Client: The target is a C4-type zinc ribbon domain-containing protein from Bacteroidota.

Target sequence: MVEKKRESQLEELTLENSLSVLYELQRVDSRIAQILMLRGELPMAVEDLEDGIAGLQIRIEKLQEALKEGTADITTKRHEIKSAEVLIKKYEGQLMNVRNNREYEGLTKEIEYQQLDVELRNKQIKDLKAKGEELSASIEETKKLIEEREIDLREKRTELDALIAETGVEEEKLREEASRLQAQLPERLLRAYLRICRNVRNGLGVVTVVRGACGGCFRSIPPQRQLDIRSHKRVVVCENCGRIIVDDPNEELPGEDAAEGEKREKTLAKRRKRADR

Starting minibinder sequence: SEFYERARRSFEELQRLFIELFSEDILRSLERAFEMGRELLREPSIEGIRRAIEEAEEQYERHPDDRYAQQLLALFIRLLERMLRYEERRRR

Predicted structure:
């Protein structure tokens, strides 16, 4: 009889301690999740710089292709001018042998056509050279911009690497703490916790009572179940969401913790708005 | 290209975060969006990227009470929008 009473009291204290450890484990796991979410957002400035540089590199490729096409077009037009000059010389030689006015006028008109063609192509080459100079200037300007952006990128990457390393150190400490807390839990309770966390929104598998409701889904909890939660005689789960509901180890703070957290967030938001003004 | 090497690393990081942070229900509902994203990293197309964005936006609207789901879906949509802008610049 006495031995059974002592075992019952020790079992009750052991369950209360296990529920307190479970509450603390949830807090650690929630902090790990916050760090992981922060790490997902950290690279945004670096990604923006990288994308900007990639866009400028595409622009350089297009400008270089246009320059190459213009240079090839100049070369083609120079060959056409040389061909026209050969024809002019040929026709001028044929003029020396012409015996009638009709042939003379035909060759003279052919020479005039070739001379006008040479003039046109020289004008086109001049325009293509001017465009090529504009393209070359644009390429150099874009290269300078890339160099400037690459310096900024290197600095931002260094800052990002430092933040990743810092959050990684904190994450490792928290995972070690989580492992230590898990080792203090009965295997069945730990498995239930892990399963619930995988099946609920926000990874919140352990919650407290908030104003008579589940702290996870906010459905009302019948008064008798609220008494069962405070009794620490068994593990109580929410009938709506399946989360484990525990008593706050700090006593009467569940409502205060929720209200205080919202109040703090509102106060911080007000201070940020004032600073922006 | 270097852009798609970086995009693939970002996708893998997002995928790791999704698996660690989401419930099985949400992972199942997002499976199609992730498969679309993986396929696009292998064979990108403007039309495919737009369909993946629509799928991810639909999932974003279906999970209004899940803060982790919404934040990670926003990051995933952002990655898809970066790929879209890159492809639009290249195809011009």
């Amino acid at each position: 009889m006495v031995e059974k009473k002592r075992e019952s009291q020790l079992e009750e204290l052991t369950l209360e301690n296990s529920l307190s450890v479970l509450y603390e484990l949830q807090r650690v796991d929630s902090r790990i999740a916050q760090i992981l979410m922060l790490r997902g957002e950290l690279p945004m400035a670096v990604e923006d710089l990288e994308d900007g540089i990639a866009g400028l590199q595409i622009r350089i490729e297009k400008l270089q292709e246009a320059l190459k096409e213009g240079t090839a077009d100049i070369t083609t037009k120079r060959h056409e001018i040389k061909s026209a000059e050969v024809l002019i010389k040929k026709y001028e030689g044929q003029l020396m042998n012409v015996r009638n006015n009709r042939e003379y006028e035909g060759l003279t008109k052919e020479i005039e056509y070739q001379q006008l063609d040479v003039e046109l192509r020289n004008k086109q080459i001049k325009d293509l050279k001017a465009k090529g100079e504009e393209l070359s200037a644009s390429i150099e300007e874009t290269k300078k911009l890339i160099e400037e952006r690459e310096i900024d990128l290197r600095e931002k990457r260094t800052e990002l690497d430092a933040l990743i390393a810092e959050t990684g150190v904190e994450e490792e400490k928290l995972r070690e703490e989580a492992s230590r807390l898990q080792a203090q839990l009965p295997e069945r309770l730990l498995r239930a916790y892990l399963r619930i966390c995988r099946n609920v929104r926000n990874g919140l598998g352990v919650v407290t009572v908030v104003r008579g409701a589940c702290g996870g889904c906010f459905r009302s909890i019948p008064p008798q179940r609220q008494l069962d939660i405070r009794s620490h005689k068994r593990v109580v789960v929410c009938e709506n969401c399946g989360r484990i509901i525990v008593d706050d180890p700090n006593e009467e703070l569940p409502g205060e913790d929720a209200a205080e957290g919202e109040k703090r967030e509102k106060t911080l938001a007000k201070r940020r708005k004032r600073a922006d003004r | 290209s270097e852009f798609y090497e970086r995009a693939r690393r970002s996708f893998e990081e997002l995928q790791r975060l999704f698996i660690e942070l989401f419930s099985e229900d949400i992972l199942r509902s997002l499976e199609r969006a992730f498969e679309m994203g993986r396929e696009l990293l292998r064979e990108p197309s403007i039309e495919g990227i737009r369909r993946a964005i629509e799928e991810a936006e639909e999932q974003y609207e279906r999970h209004p009470d899940d803060r982790y789901a919404q934040q990670l879906l926003a990051l995933f949509i952002r990655l898809l929008e970066r790929m879209l802008r890159y492809e639009e610049r290249r195809r011009r």

Consultant: All structures and binding effects here are model predictions, not experimental findings.

Client: The binder's loop residue Ser23 rests against target Asn199 and Val200. Does mutating serine 23 to proline reduce affinity?

Consultant: No, predicted affinity increases, and this candidate becomes the current lead. Pro23 keeps both contacts and also reaches target Arg198. Proline restricts the backbone, so it may hold the loop in a shape that fits.

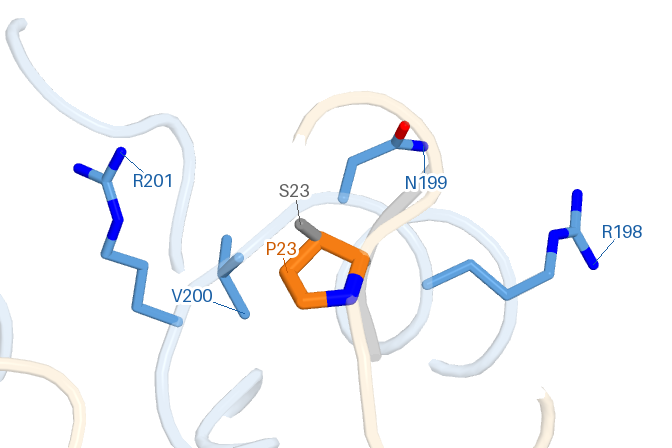
Serine 23 to proline, with the old side chain gray, the new one orange, and target Arg198, Asn199, Val200 and Arg201 blue. In every panel, a dashed line is a polar contact in that particular model; the text goes by what most predictions agree on, which may be fewer bonds.

Client: Binder Ala56 in helix 3 has no steady target contact, while Arg67 in helix 4 hydrogen-bonds through its backbone to target Asn202. With alanine 56 to valine and arginine 67 to lysine, is the binder stronger or weaker?

Consultant: Stronger, by prediction, so both mutations carry forward. Val56 stays off the target and Lys67 keeps the backbone bond. The contacts don't explain the gain, and neither mutation can take the credit alone.

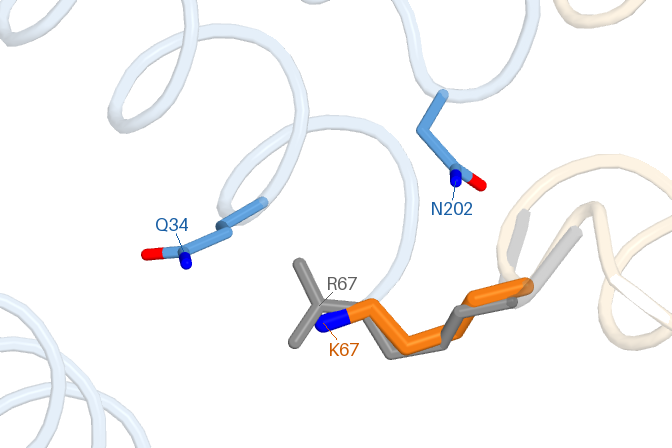
Arginine 67 to lysine, beside target Gln34 and Asn202.

Client: Gln71 in binder helix 4 touches target Met37 and hydrogen-bonds to Glu41. Is the glutamine 71 to glutamate candidate stronger than the current lead?

Consultant: No, it is predicted to be far weaker. Glu71 still touches Met37 but puts a negative charge beside Glu41, and repulsion probably unsettles the helix. Farther along, binder Arg78 loses its bonds to target Met44 and Glu47, and binder Tyr86 leaves target Ile58.

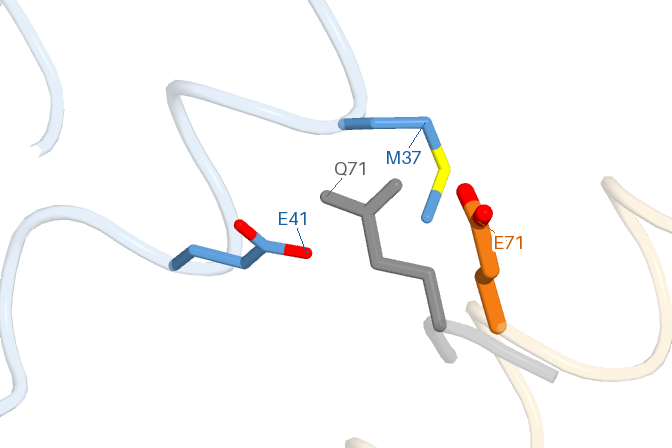
Glutamine 71 to glutamate, beside target Met37 and Glu41.

Client: The binder's loop residue Asp66 lies against target Arg201, and its Arg89 in helix 4 touches target Gly55 and hydrogen-bonds with Asp51 and Lys62. Do aspartate 66 to threonine and arginine 89 to glutamate reduce affinity?

Consultant: Yes, computed affinity falls sharply. The binder sits differently, and neither new residue holds a steady contact. Reversing the charge near acidic Asp51 is a plausible cause, though this pair doesn't isolate it.

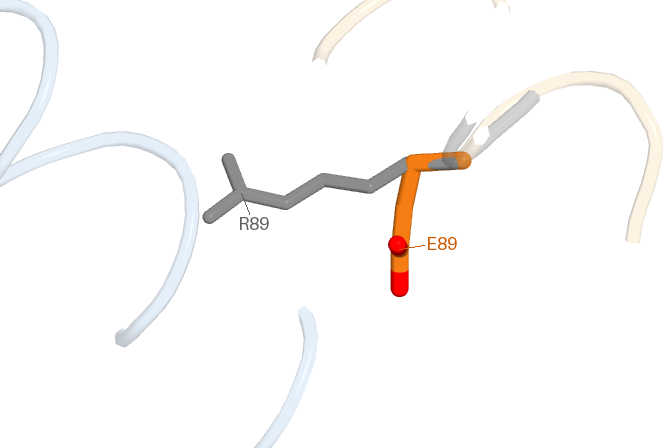
Arginine 89 to glutamate, with the old binder laid onto the new pose and no target residue close enough to draw.

Client: In the current lead, Pro23 sits against target Asn199. Would proline 23 to phenylalanine make a stronger or weaker binder?

Consultant: Much weaker, the predictions suggest, and they no longer place the binder reliably. Serine and proline both fit here, so the aromatic ring may simply be too bulky for this spot.

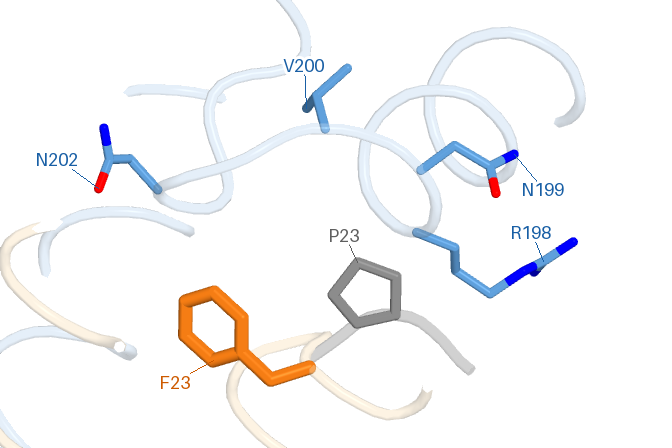
Proline 23 to phenylalanine, laid onto the earlier pose beside target Arg198, Asn199, Val200 and Asn202.

Client: Gln15 in binder helix 1 makes no lasting contact with the target. Is the glutamine 15 to lysine candidate stronger than the current lead?

Consultant: No, it is modelled as equivalent, and Gln15 stays. Lysine doesn't engage the target either, so its added charge presumably has no partner across the interface.

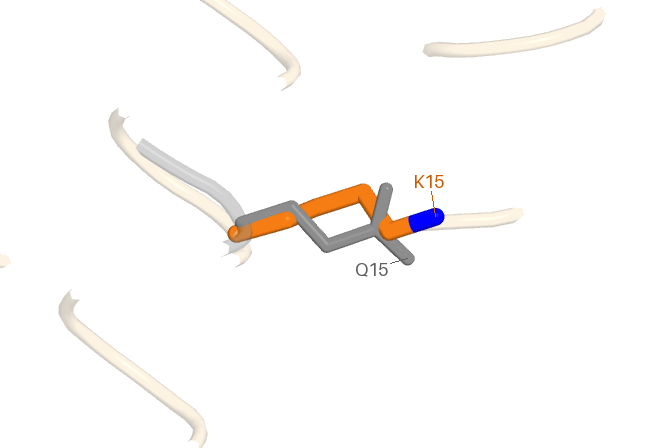
Glutamine 15 to lysine, with no target residue close enough to draw.

Client: Phe3, near the start of binder helix 1, leans on target Asp51. Does phenylalanine 3 to methionine reduce affinity?

Consultant: Yes, predicted affinity drops a long way. Met3 has no steady contact and the binder shifts. Its Arg85 and Arg89 gain salt bridges to target Asp51, and its Leu75 meets target Met44, but its Gln71 and Arg78 lose bonds to target Glu41, Met44 and Glu47. The rigid ring may brace the binder in a way flexible methionine cannot.

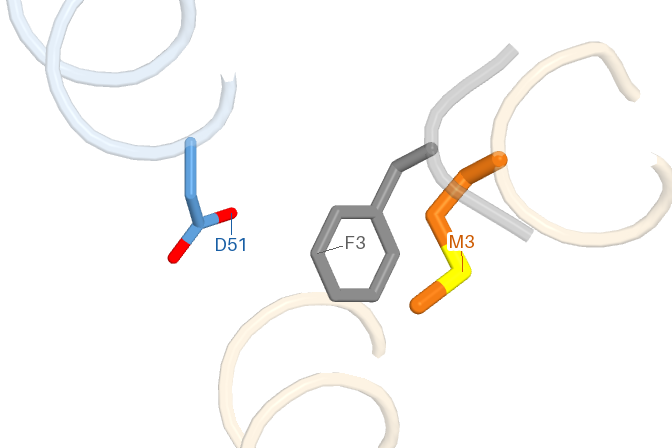
Phenylalanine 3 to methionine, near target Asp51.

Client: Take binder Asp66 again, against target Arg201. Would you call aspartate 66 to leucine stronger or weaker?

Consultant: Neither; expected binding is comparable, so Asp66 stays. Leucine still lies against Arg201, which gains a hydrogen bond from binder His63. Meanwhile binder Tyr68 leaves target Asn202, and binder Gln71 loses its bond to target Glu41. A negative charge at position 66 appears dispensable.

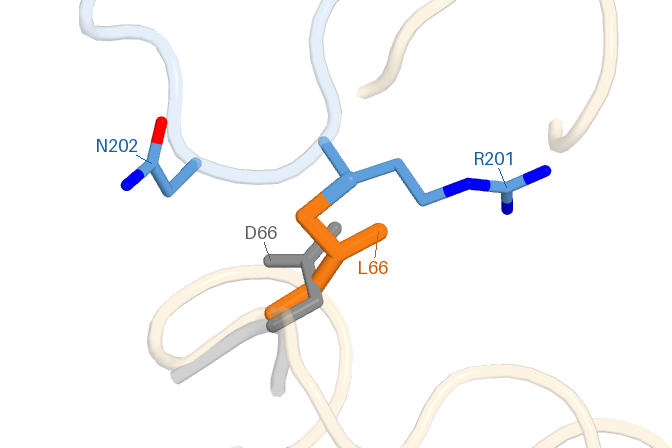
Aspartate 66 to leucine, beside target Arg201 and Asn202.

Client: Arg6 in binder helix 1 lies along target Glu50 and forms a salt bridge with it. Is the arginine 6 to tyrosine candidate stronger than the current lead?

Consultant: No, it is computed to be far weaker, with no dependable binding arrangement. Neutral tyrosine cannot replace the salt bridge, which probably helps position helix 1 on this acidic surface.

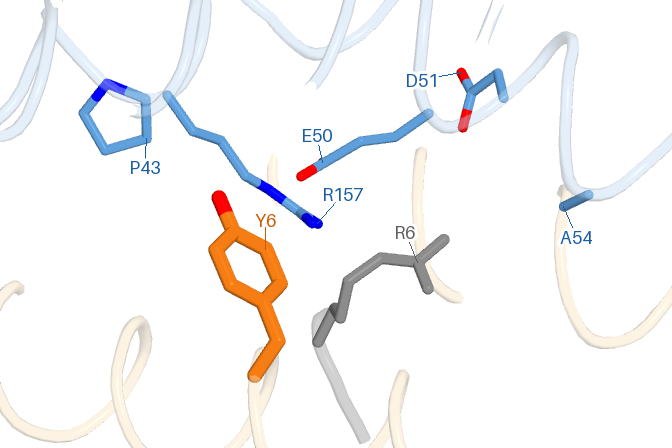
Arginine 6 to tyrosine, with target Pro43, Glu50, Asp51, Ala54 and Arg157.

Client: Phe22, in the binder loop next to Pro23, has no steady target contact. Does phenylalanine 22 to valine reduce affinity?

Consultant: No, modelled affinity rises, making this the current lead. Val22 also stays off the target, but binder helix 2 engages more: Glu24 forms a salt bridge with target Arg198, Asp25 forms one with target Arg201, and Ile26 settles against that same arginine. Binder Leu21 loses target Met37, and binder Gln71 its bond to target Glu41. The smaller residue may let the loop and helix settle closer to the arginines.

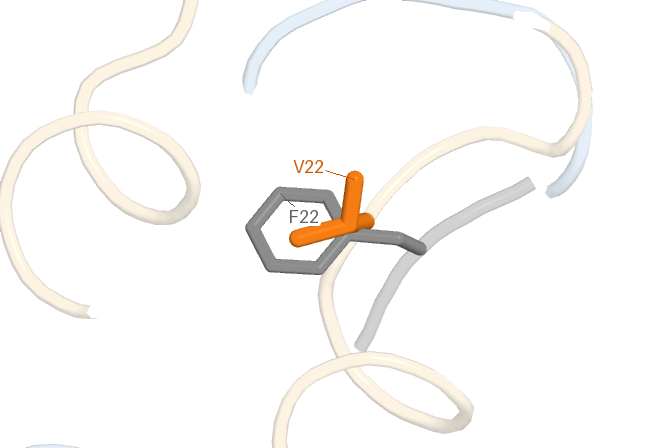
Phenylalanine 22 to valine, with no target residue close enough to draw.

Client: Arg78 in binder helix 4 touches target Met44, hydrogen-bonds to its backbone, and pairs with Glu47 and Asp48. Would arginine 78 to methionine give a stronger or weaker binder?

Consultant: Far weaker in the predictions, which find no convincing placement for it. Methionine is long but lacks arginine's charge and side-chain hydrogen-bond donors, so those polar interactions likely anchor the helix.

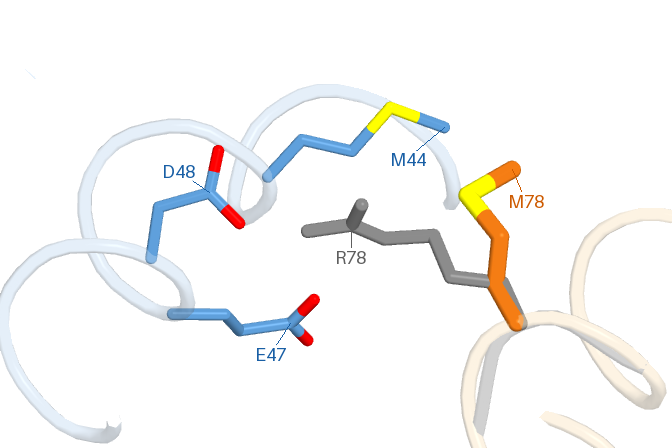
Arginine 78 to methionine, laid onto the earlier pose beside target Met44, Glu47 and Asp48.

Client: Farther along that binder helix, Tyr86 covers target Ala54 and Ile58. Is the tyrosine 86 to isoleucine candidate stronger than the current lead?

Consultant: No, predicted binding is equivalent, and Tyr86 remains. Isoleucine keeps only Ile58, which may be enough hydrophobic contact. Target Met44 gains contact with binder Leu75 but loses its hydrogen bond from binder Arg78, while binder Arg6 comes near the like-charged target Arg157.

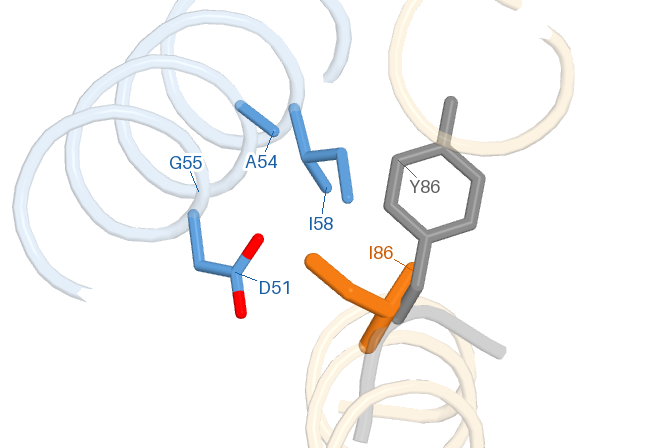
Tyrosine 86 to isoleucine, with target Asp51, Ala54, Gly55 and Ile58.

Client: Leu17 in binder helix 1 meets target Leu36, and Leu75 in binder helix 4 meets target Met37 and Glu41. Do leucine 17 to lysine and leucine 75 to alanine reduce affinity?

Consultant: Yes, expected affinity decreases. Lys17 hydrogen-bonds to the backbone of Leu36, Ala75 has no steady contact, and binder Arg78 loses its hydrogen bond to target Met44. Reduced hydrophobic packing is the likely cost, but the two effects can't be separated.

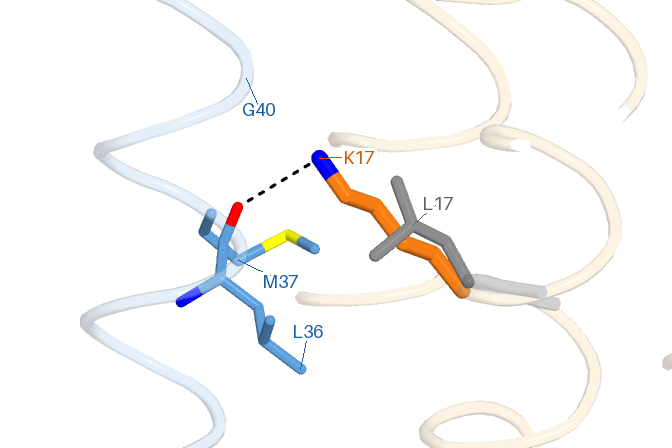
Leucine 17 to lysine, beside target Leu36, Met37 and Gly40.

Client: Binder Gln71 now touches only target Met37. Would glutamine 71 to methionine be stronger or weaker?

Consultant: Neither; modelled binding is comparable, and Gln71 is kept. Met71 holds the same contact, while binder Leu21 replaces Leu75 against target Met37. Tolerance of another neutral residue supports the idea that glutamate's problem here is its charge.

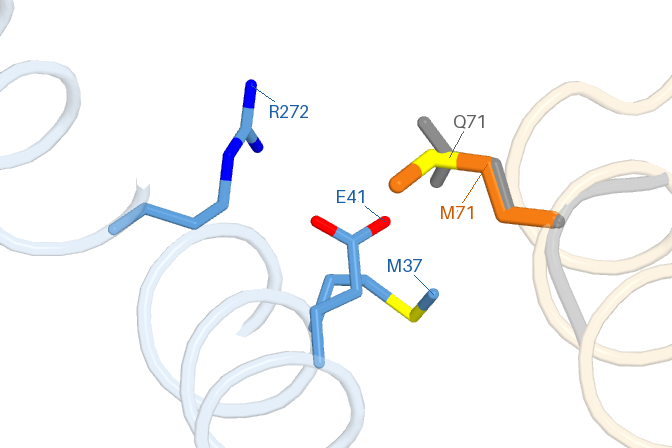
Glutamine 71 to methionine, with target Met37, Glu41 and Arg272.

Client: Glu24 in binder helix 2 holds target Arg198 through a salt bridge and a hydrogen bond between backbones. Is the glutamate 24 to aspartate candidate stronger than the current lead?

Consultant: No, it is computed to be equivalent, so Glu24 stays. Aspartate keeps both interactions and also nestles against Arg198, and binder Leu21 again replaces Leu75 on target Met37. Either acid seems able to reach the arginine.

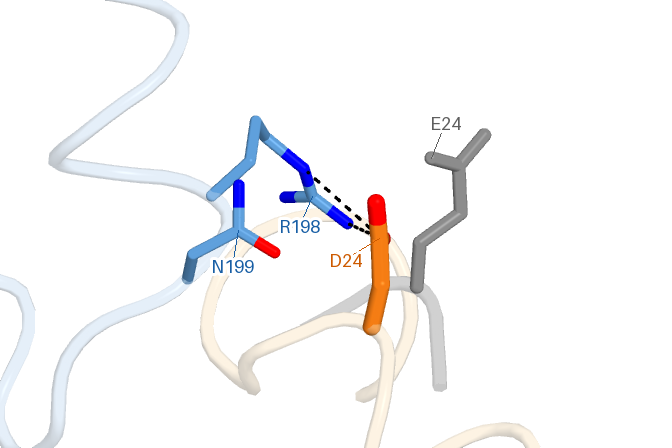
Glutamate 24 to aspartate, beside target Arg198 and Asn199.

Client: Return to binder Leu17, against target Leu36. Does leucine 17 to alanine alone reduce affinity?

Consultant: Yes, predicted affinity falls steeply. Ala17 loses the contact, and binder Leu75, Arg78 and Arg82 lose interactions with target Met37, Met44 and Asp51, respectively. New contacts from binder Leu21 and Lys67 to target Met37 and Asn202 don't compensate. This position probably needs enough length to reach Leu36, which would also fit the milder loss in the lysine candidate.

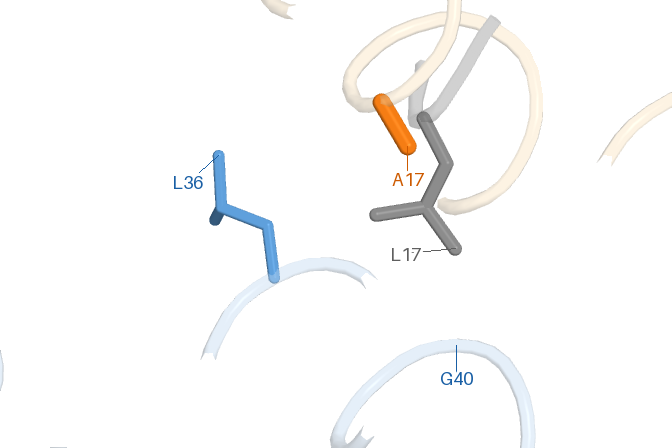
Leucine 17 to alanine, near target Leu36 and Gly40.

Client: Ser10 in binder helix 1 only grazes target Glu47. Would serine 10 to alanine give a stronger or weaker binder?

Consultant: Neither; the prediction is much as before, and Ser10 stays. Alanine brushes Glu47 just as lightly, suggesting that the hydroxyl contributes little.

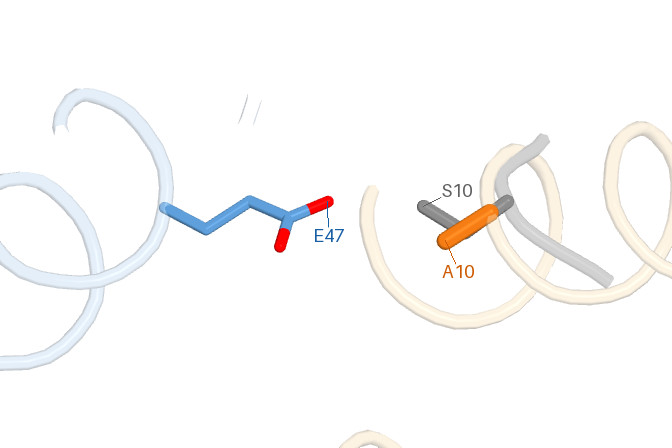
Serine 10 to alanine, near target Glu47.

Client: Which design is best overall?

Consultant: The one combining serine 23 to proline, alanine 56 to valine, arginine 67 to lysine and phenylalanine 22 to valine. It is predicted to bind far better than the starting design, with a confidently modelled interface.

Its sequence: SEFYERARRSFEELQRLFIELVPEDILRSLERAFEMGRELLREPSIEGIRRAIEEVEEQYERHPDDKYAQQLLALFIRLLERMLRYEERRRR

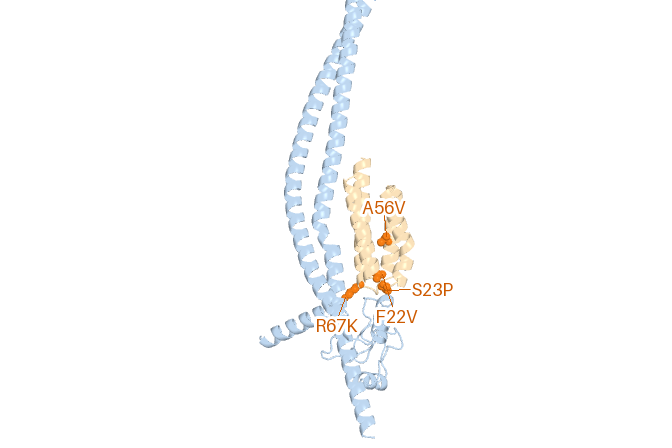
The final complex, with the target pale blue, the binder pale orange, and side chains that differ from the start as orange spheres.

Client: What does this target want from a binder?

Consultant: The predictions favor positive charge along its acidic helix: binder Arg6 at target Glu50, Arg78 at target Glu47 and Asp48, and Arg82 at target Glu47 and Asp51, with binder Arg89 nearby. Of these, only Arg6 and Arg78 are tested singly. They also favor sizeable hydrophobic side chains, notably binder Leu17 on target Leu36 and the ring of binder Phe3. Binder Leu21, Tyr68, Leu72 and Leu75 cover the patch around target Ala33 and Met37, and binder position 86 accepts tyrosine or isoleucine.

At the target loop from Arg198 to Asn202, they favor compact Val22 and Pro23 in the binder, followed by acids at positions 24 and 25 facing the arginines. Val22 shows that a residue can matter without touching the target. On the binder, the predictions argue against a bulky ring at 23, a negative charge at 71, a very short side chain at 17, and neutral replacements for the arginines at 6 and 78.